Q: The target is a bacterial DUF3293 domain-containing protein: MIDKKLWRAYAQIRFHFSALPLKAEFAVITAWNPRSLRLSDNENRQKNQHLQQYLIGYDWVEFLVGGEDFCWYEESFAVCMPLIEAKKLAMKFDQNAIYYVINDELTLHACVGEQRLHLGSLSEKRK

The starting design is an 83-residue minibinder: SEVLEFVKSFLRLFRDAIKQGEFKNKEEIIETIKEFIEDLKEEETEENPEEVKKLIKKFKKIIKKYKKGTTEELLKMIDEMLQ

Folding the sequences together gives this model.
């Protein structure tokens, strides 16, 4: 699914947010950097505008997902959406993986295949 | 079509994963295709039933060929679908 280097990079991610979605179960998804190929911020924001159209009717808030110092980050959506539905949506935007949260427990899920990695507590990864 | 774009997104991600050695063995690769066939069935609507059936049939043929073939042959079939 995802090579070992990319899995390690995803696992070291931090989250910035000012609000949580209403439910304790939600996905964190983005359209930034499809296939993990770096695009300009403007291109990435345009792709996220497209992704946002699929979120109409869902409860969602904005997250930033980035490295420990946030020198790099991806603008993302925390959305109350079932895991399987979120994986399919992210796949349509060429995303390798998504995050999924259940009662503050954070898991990384590959979009293609069955790989997953438990990452611990979202609140402990909050920046 | 929307279904075809969904298939191409899967194929691009799948091809990358195969080339990067993310699958342990041939069985895992086959199961991934079977899982996607199930996803594809859920994309069926009144407007696209023949297109979805054609795509499912094509993936089933790919599984049959891959069971007797090589990963390099699978990658070639994927590339042909992505044109």
């Amino acid at each position: 699914m995802i090579d070992k280097k990319l899995w390690r990079a995803y696992a070291q991610i931090r989250f910035h947010f000012s609000a949580l979605p209403l439910k304790a179960e939600f996905a964190v998804i983005t359209a930034w950097n499809p296939r993990s190929l770096r695009l300009s911020d403007n291109e990435n924001r345009q792709k996220n505008q497209h992704l946002q159209q699929y979120l109409i009717g869902y409860d969602w808030v904005e997250f930033l997902v980035g490295g420990e110092d946030f020198c790099w980050y991806e603008e993302s959506f925390a959305v109350c959406m079932p895991l399987i539905e979120a994986k399919k949506l992210a796949m349509k935007f060429d995303q390798n993986a998504i995050y999924y949260v259940i009662n503050d427990e954070l898991t990384l899920h590959a979009c293609v295949g069955e790989q997953r990695l438990h990452l611990g507590s979202l609140s402990e990864k909050r920046k | 079509s929307e279904v075809l774009e969904f298939v191409k997104s899967f194929l691009r991600l799948f091809r990358d994963a195969i080339k990067q050695g993310e699958f342990k063995n041939k069985e895992e690769i086959i199961e991934t295709i079977k899982e996607f066939i199930e996803d594809l069935k859920e994309e069926e609507t009144e407007e696209n039933p023949e297109e979805v059936k054609k795509l499912i049939k094509k993936f089933k043929k790919i599984i049959k060929k891959y069971k007797k073939g090589t990963t390099e042959e699978l990658l070639k079939m994927i590339d042909e679908m992505l044109q």

How does it sit?

A: Its first helix lays Phe6, Phe10, Leu13 and Phe14 across a patch around target Met91 and Val112. A loop meets the target's N-terminus, and the second helix pairs acidic side chains with target Lys88 and Lys92. All structures and outcomes here are computed predictions, not measurements.

Q: What do the binder replacements Phe10Tyr and Gln20Ile do?

A: In the first helix, Phe10 rests on target Met91 and Val112, while Gln20 grazes target Asp3 and Leu6. Predicted affinity falls sharply, and no reliable pose emerges. Burying a hydroxyl may be costly, but the replacements are not tested separately.

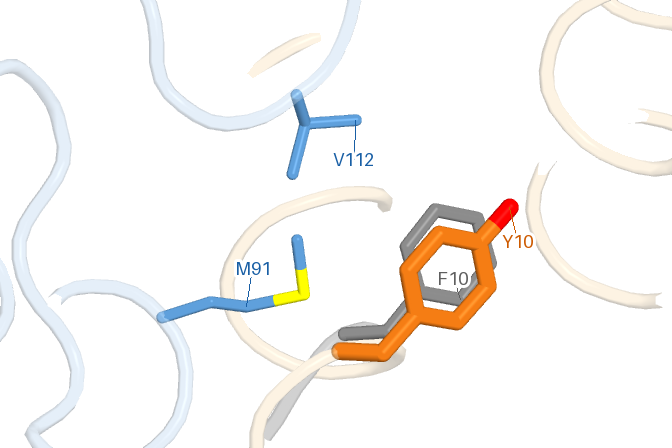
Phe10Tyr near target Met91 and Val112, with the old side chain gray, the new one orange and target residues blue. These views use one predicted model apiece and draw its polar contacts as dashes; the text counts only contacts that most of the models share.

Q: And Phe6Ile with Gln20Arg?

A: Phe6 lies against target Met91 and Lys92; Gln20 makes only glancing contact. This design is far inferior by the score, with no dependable placement. Isoleucine may lack the ring's reach, though arginine could also be responsible.

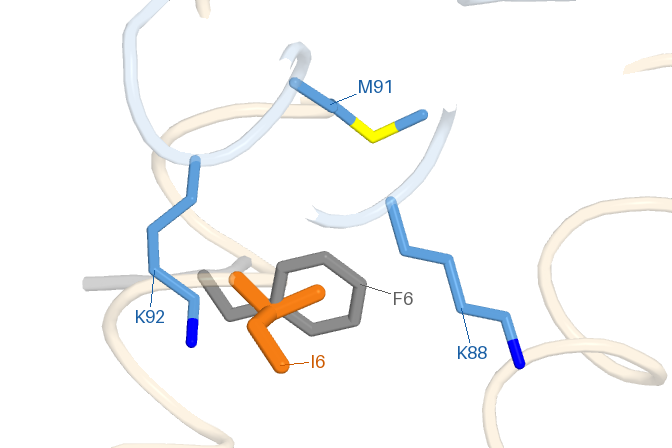
Phe6Ile beside target Lys88, Met91 and Lys92.

Q: What about Thr32Tyr, in the second helix?

A: Thr32 sits against target Val112. Predicted affinity is much lower, and the pose is uncertain. The large ring probably does not fit.

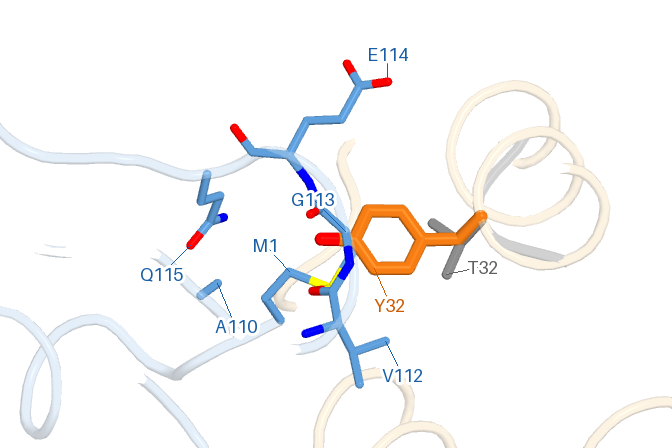
Thr32Tyr overlaid on the earlier pose, near target Val112, Gly113 and Glu114.

Q: Asp16Tyr?

A: Asp16, in the first helix, forms a salt bridge with target Arg35. A far weaker binder is expected, with no settled pose. Losing the charge pair or adding bulk could explain it.

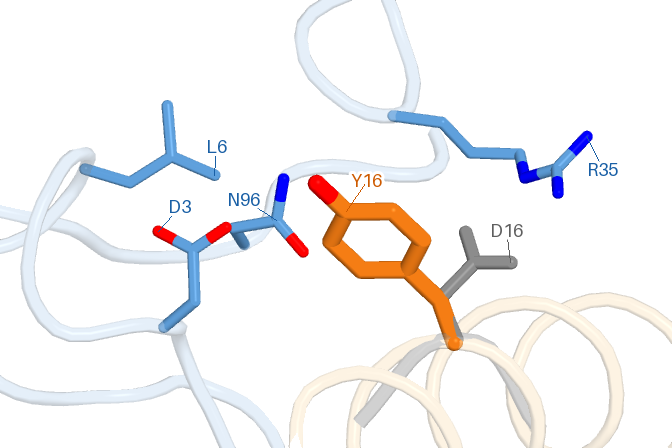
Asp16Tyr overlaid on the earlier pose, near target Arg35 and Asn96.

Q: How does Glu31Lys fare?

A: Glu31, in the second helix, has no consistent target partner. Predicted affinity rises, making this the working design. Lys31 forms a salt bridge with target Glu114, and binder Phe36 gains contact with target Met91. Complementing the target's negative charge is the likely benefit.

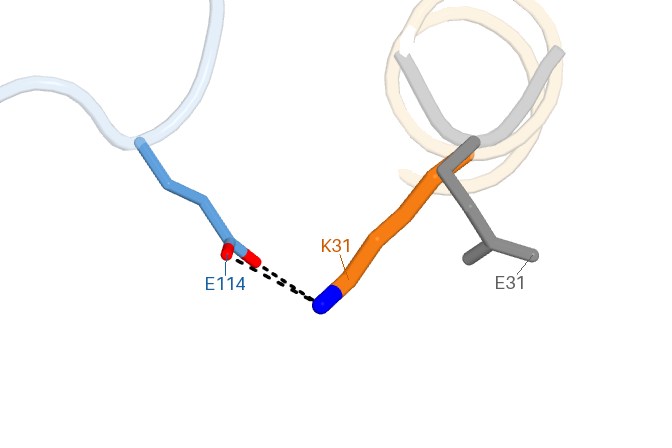
Glu31Lys beside target Glu114.

Q: What if Glu22Leu and Asp39Leu are added?

A: In the loop, Glu22 hydrogen-bonds to the backbone of target Met1, Ile2 and Asp3; in the second helix, Asp39 leans on target Lys88. Predicted affinity is higher, and both are kept. Leu22 lies against those same N-terminal residues and retains a backbone hydrogen bond to target Gln115. Leu39 skims target Ile84 and Met91, while binder Glu43 gains a salt bridge to target Lys88. Nonpolar loop packing may help, but neither replacement can be credited alone.

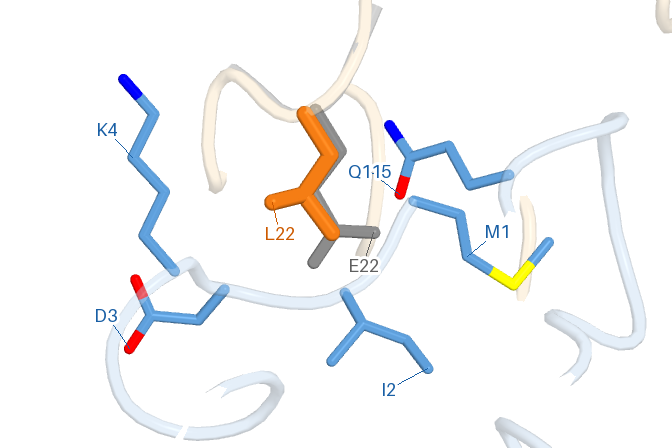
Glu22Leu among target Met1, Ile2, Asp3 and Gln115.

Q: Ser9Thr, in the first helix?

A: Ser9 lightly touches target Met91, Lys92 and Asp94. Predicted affinity falls far below the working design's. Threonine makes the same light contacts, but binder Leu13 loses target Asn96. The extra methyl may shift the helix, though the contacts hardly explain so large a drop.

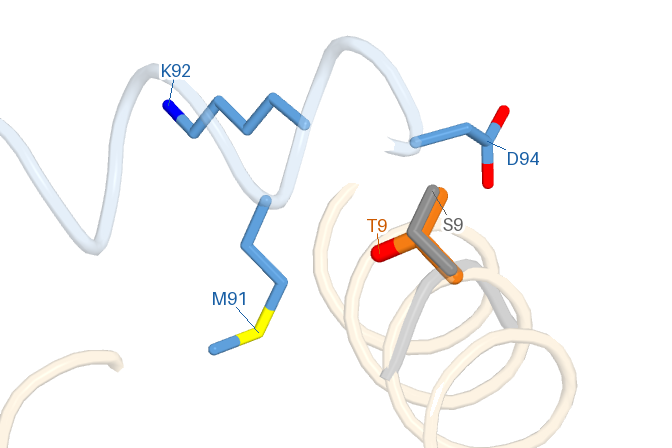
Ser9Thr near target Met91, Lys92 and Asp94.

Q: And Ala17Phe, further along that helix?

A: Ala17 makes no lasting target contact. Predicted affinity is essentially unchanged, so alanine stays. The ring reaches target Asn96, Ala110 and Val112, so added contact need not bring a gain.

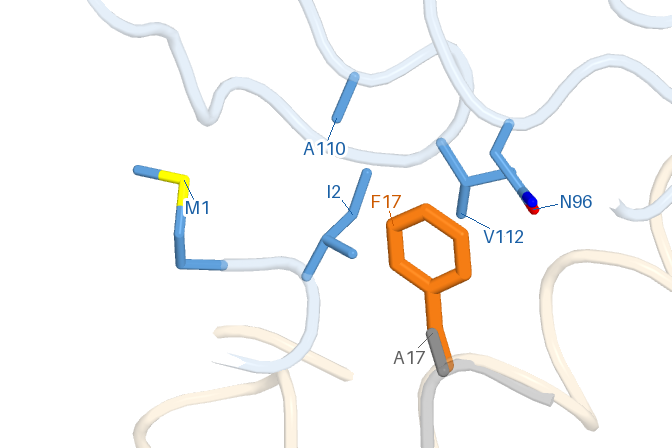
Ala17Phe near target Asn96, Ala110 and Val112.

Q: What about Arg12Tyr with Phe23Asp?

A: Arg12, in the first helix, lies against target Arg35 and forms a salt bridge with target Asp94; loop residue Phe23 grazes target Met1. The design is inferior by the score. Tyr12 keeps the packing without the bridge, and Asp23 finds no regular partner. Binder Leu22 loses target Ile2, while binder Ile29 gains target Met1. Either the missing bridge or the altered loop could be responsible.

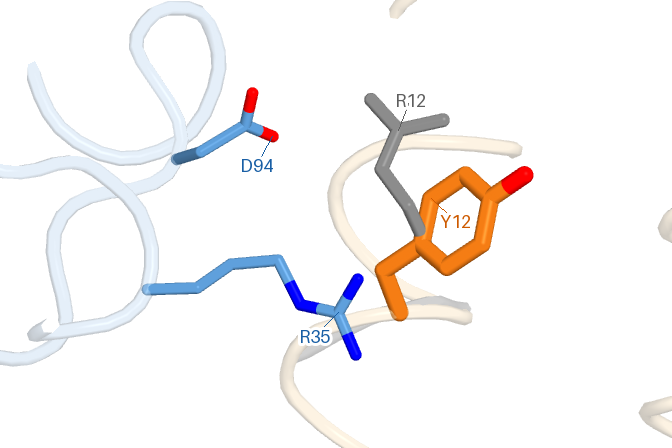
Arg12Tyr beside target Arg35 and Asp94.

Q: Ser9Leu?

A: Serine just reaches target Met91, Lys92 and Asp94. Predicted affinity falls steeply, leaving no trustworthy pose. Together with threonine, this suggests room for only a small side chain.

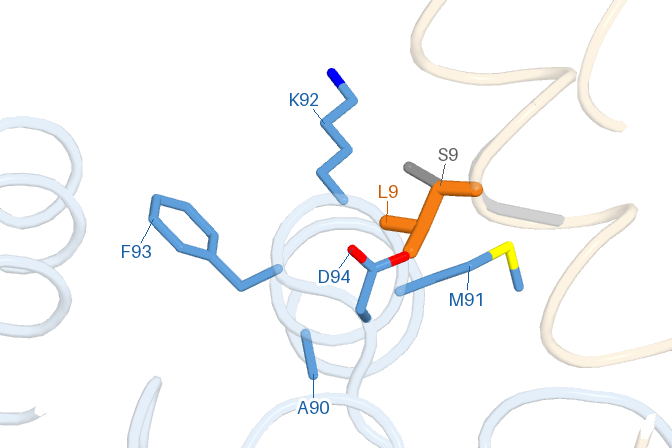
Ser9Leu overlaid on the earlier pose, near target Met91, Lys92 and Asp94.

Q: How about Leu13Tyr with Asp16Glu?

A: Leu13 nestles among target Met91, Asp94, Gln95, Asn96 and Val112, and Asp16 pairs with target Arg35. This is expected to be a much weaker binder, and its placement is unclear. Tyrosine may overfill the site, or the longer glutamate may misplace its charge.

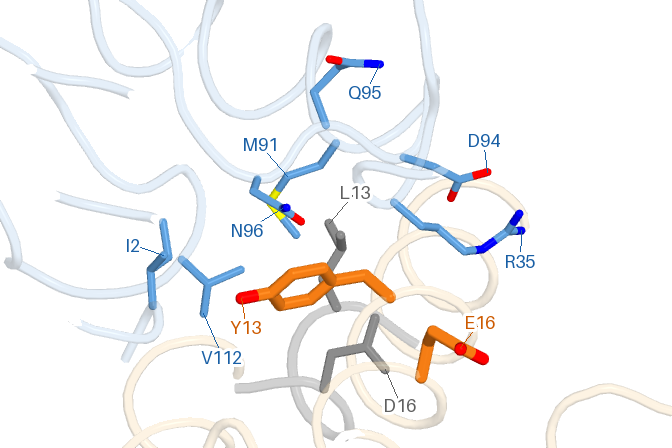
Leu13Tyr and Asp16Glu near target Arg35, Met91, Asn96 and Val112.

Q: And Gln20Gly with Glu35Val?

A: Gln20 now hydrogen-bonds to the backbone of target Asp3, and binder Glu35, in the second helix, presses against the like-charged target Glu114. The pair is superior by the score and joins the working design. Gly20 grazes target Ile2, Asp3 and Lys4, and Val35 skims target Glu114. Binder Leu22 gains target Lys4, and binder Thr32 gains target Gly113. Relieved repulsion, a resettled loop or both may account for it.

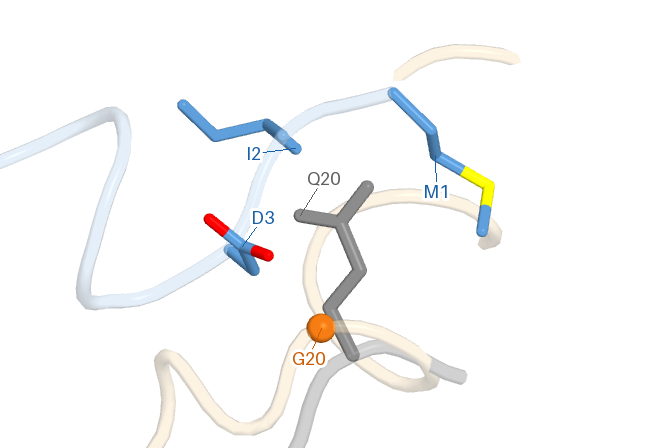
Gln20Gly near target Met1, Ile2 and Asp3.

Q: Leu13Tyr with Leu22Lys?

A: Leu13 still occupies its site by target Met91 and Val112, while Leu22 rests on target Ile2, Asp3 and Lys4. Predicted affinity is far lower, without a credible pose. Both designs containing Tyr13 suggest crowding, although neither isolates it.

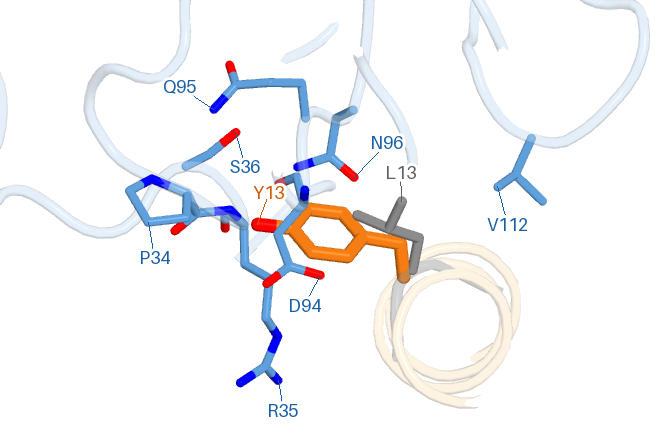
Leu13Tyr overlaid on the earlier pose, near target Arg35, Asp94, Gln95 and Asn96.

Q: What do Gly20Lys and Leu22Glu do?

A: Both old residues meet target Ile2, Asp3 and Lys4, glycine only faintly. Predicted affinity falls. Lys20 merely brushes target Leu6, and Glu22 target Met1, Trp7 and Gln115. Binder Thr32 loses target Val112 and Gly113, binder Asp16 loses target Met1, and binder Arg12 nears the like-charged target Arg35. Changes around the loop seem to unsettle both helices.

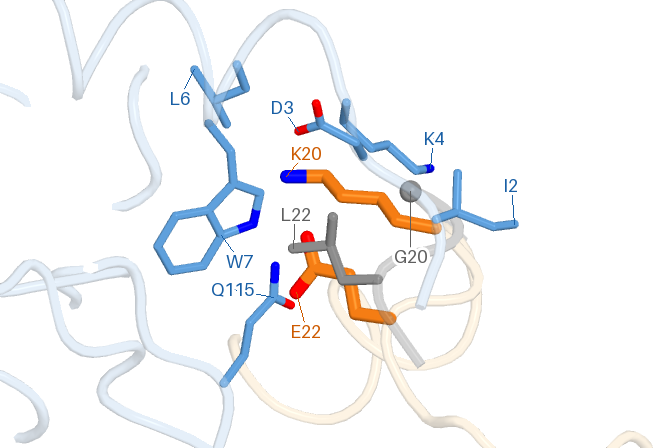
Leu22Glu and Gly20Lys near target Ile2, Asp3, Lys4 and Leu6.

Q: Phe14Met?

A: Phe14 contacts target Val112. Predicted affinity is about level, so phenylalanine stays. Methionine keeps that contact, suggesting that a flexible nonpolar chain can stand in for the ring.

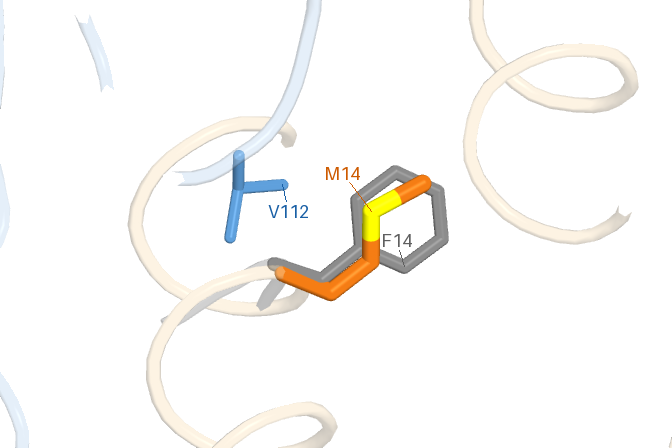
Phe14Met beside target Val112.

Q: And Thr32Lys?

A: Thr32 now lies against target Val112 and Gly113. The design is far inferior by the score and cannot be placed reliably. As with tyrosine, the side chain is probably too large.

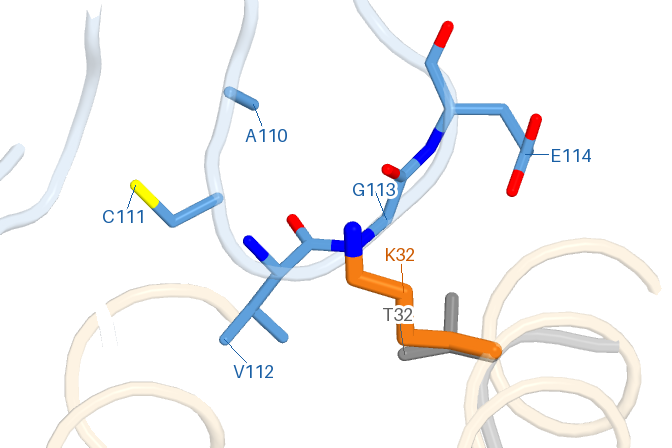
Thr32Lys overlaid on the earlier pose, near target Val112, Gly113 and Glu114.

Q: What about Phe14Trp with Gly21Tyr?

A: Phe14 rests on target Val112, and loop residue Gly21 grazes target Lys4. A weaker binder is expected. Both contacts persist, while binder Arg12 approaches target Arg35. That repulsion may contribute, but the contacts single out neither replacement.

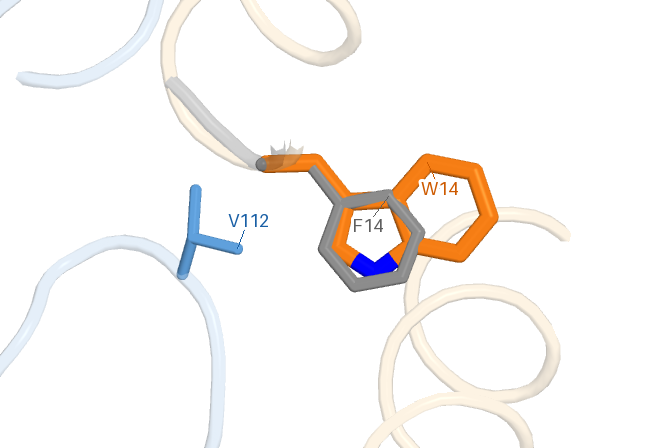
Phe14Trp beside target Val112.

Q: Phe10Tyr with Leu22Asn?

A: Phe10 covers target Met91 and Val112, and Leu22 the target's N-terminal stretch. Predicted affinity falls greatly, with the pose unresolved. The hydroxyl is again a suspect, though losing leucine's packing could also matter.

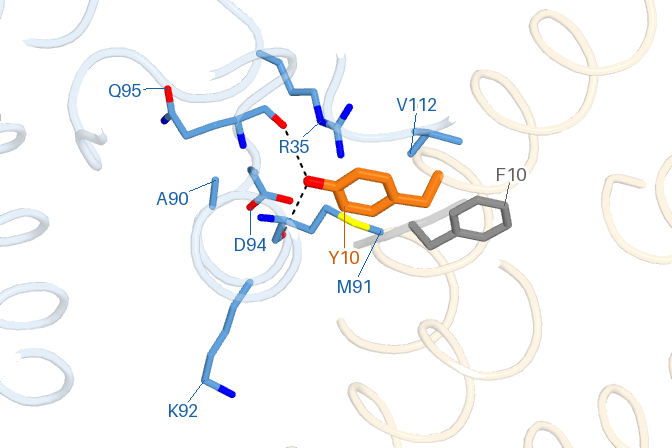
Phe10Tyr near target Met91, Asp94 and Val112.

Q: Which design is best overall?

A: The one carrying Gln20Gly, Glu22Leu, Glu31Lys, Glu35Val and Asp39Leu. Its predicted affinity is far higher than the starting design's, and its interface is confidently modelled.

Its sequence is: SEVLEFVKSFLRLFRDAIKGGLFKNKEEIIKTIKVFIELLKEEETEENPEEVKKLIKKFKKIIKKYKKGTTEELLKMIDEMLQ

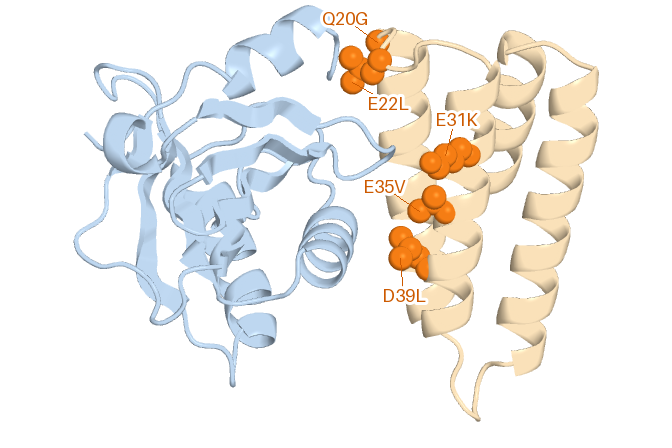
The final complex, with the target pale blue, the binder pale orange and side chains that differ from the start as orange spheres.

Q: What does this target want from a binder?

A: The predictions favor a nonpolar core of binder Phe6, Phe10, Leu13 and Phe36 over target Met91 and Val112, with phenylalanine or methionine at position 14. Beside it they favor small residues: binder Thr32, and binder Ser9, which ends up hydrogen-bonded to target Asp94.

Around the core, charges are best matched: binder Arg12 with target Asp94, binder Asp16 with target Arg35, and binder Glu42 and Glu43 with target Lys88, the latter also reaching target Lys92. Near target Glu114, binder Lys31 and Val35 take the place of acids, though the lysine's salt bridge is not among the final contacts. At the target's N-terminus, binder Gly20 and Leu22 are favored; like Val35, each arrives as half of a pair.

The predictions argue against enlarging binder positions 9 and 32, against tyrosine at 16 and, less certainly, against tyrosine at 10 or 13 and polar side chains at 22.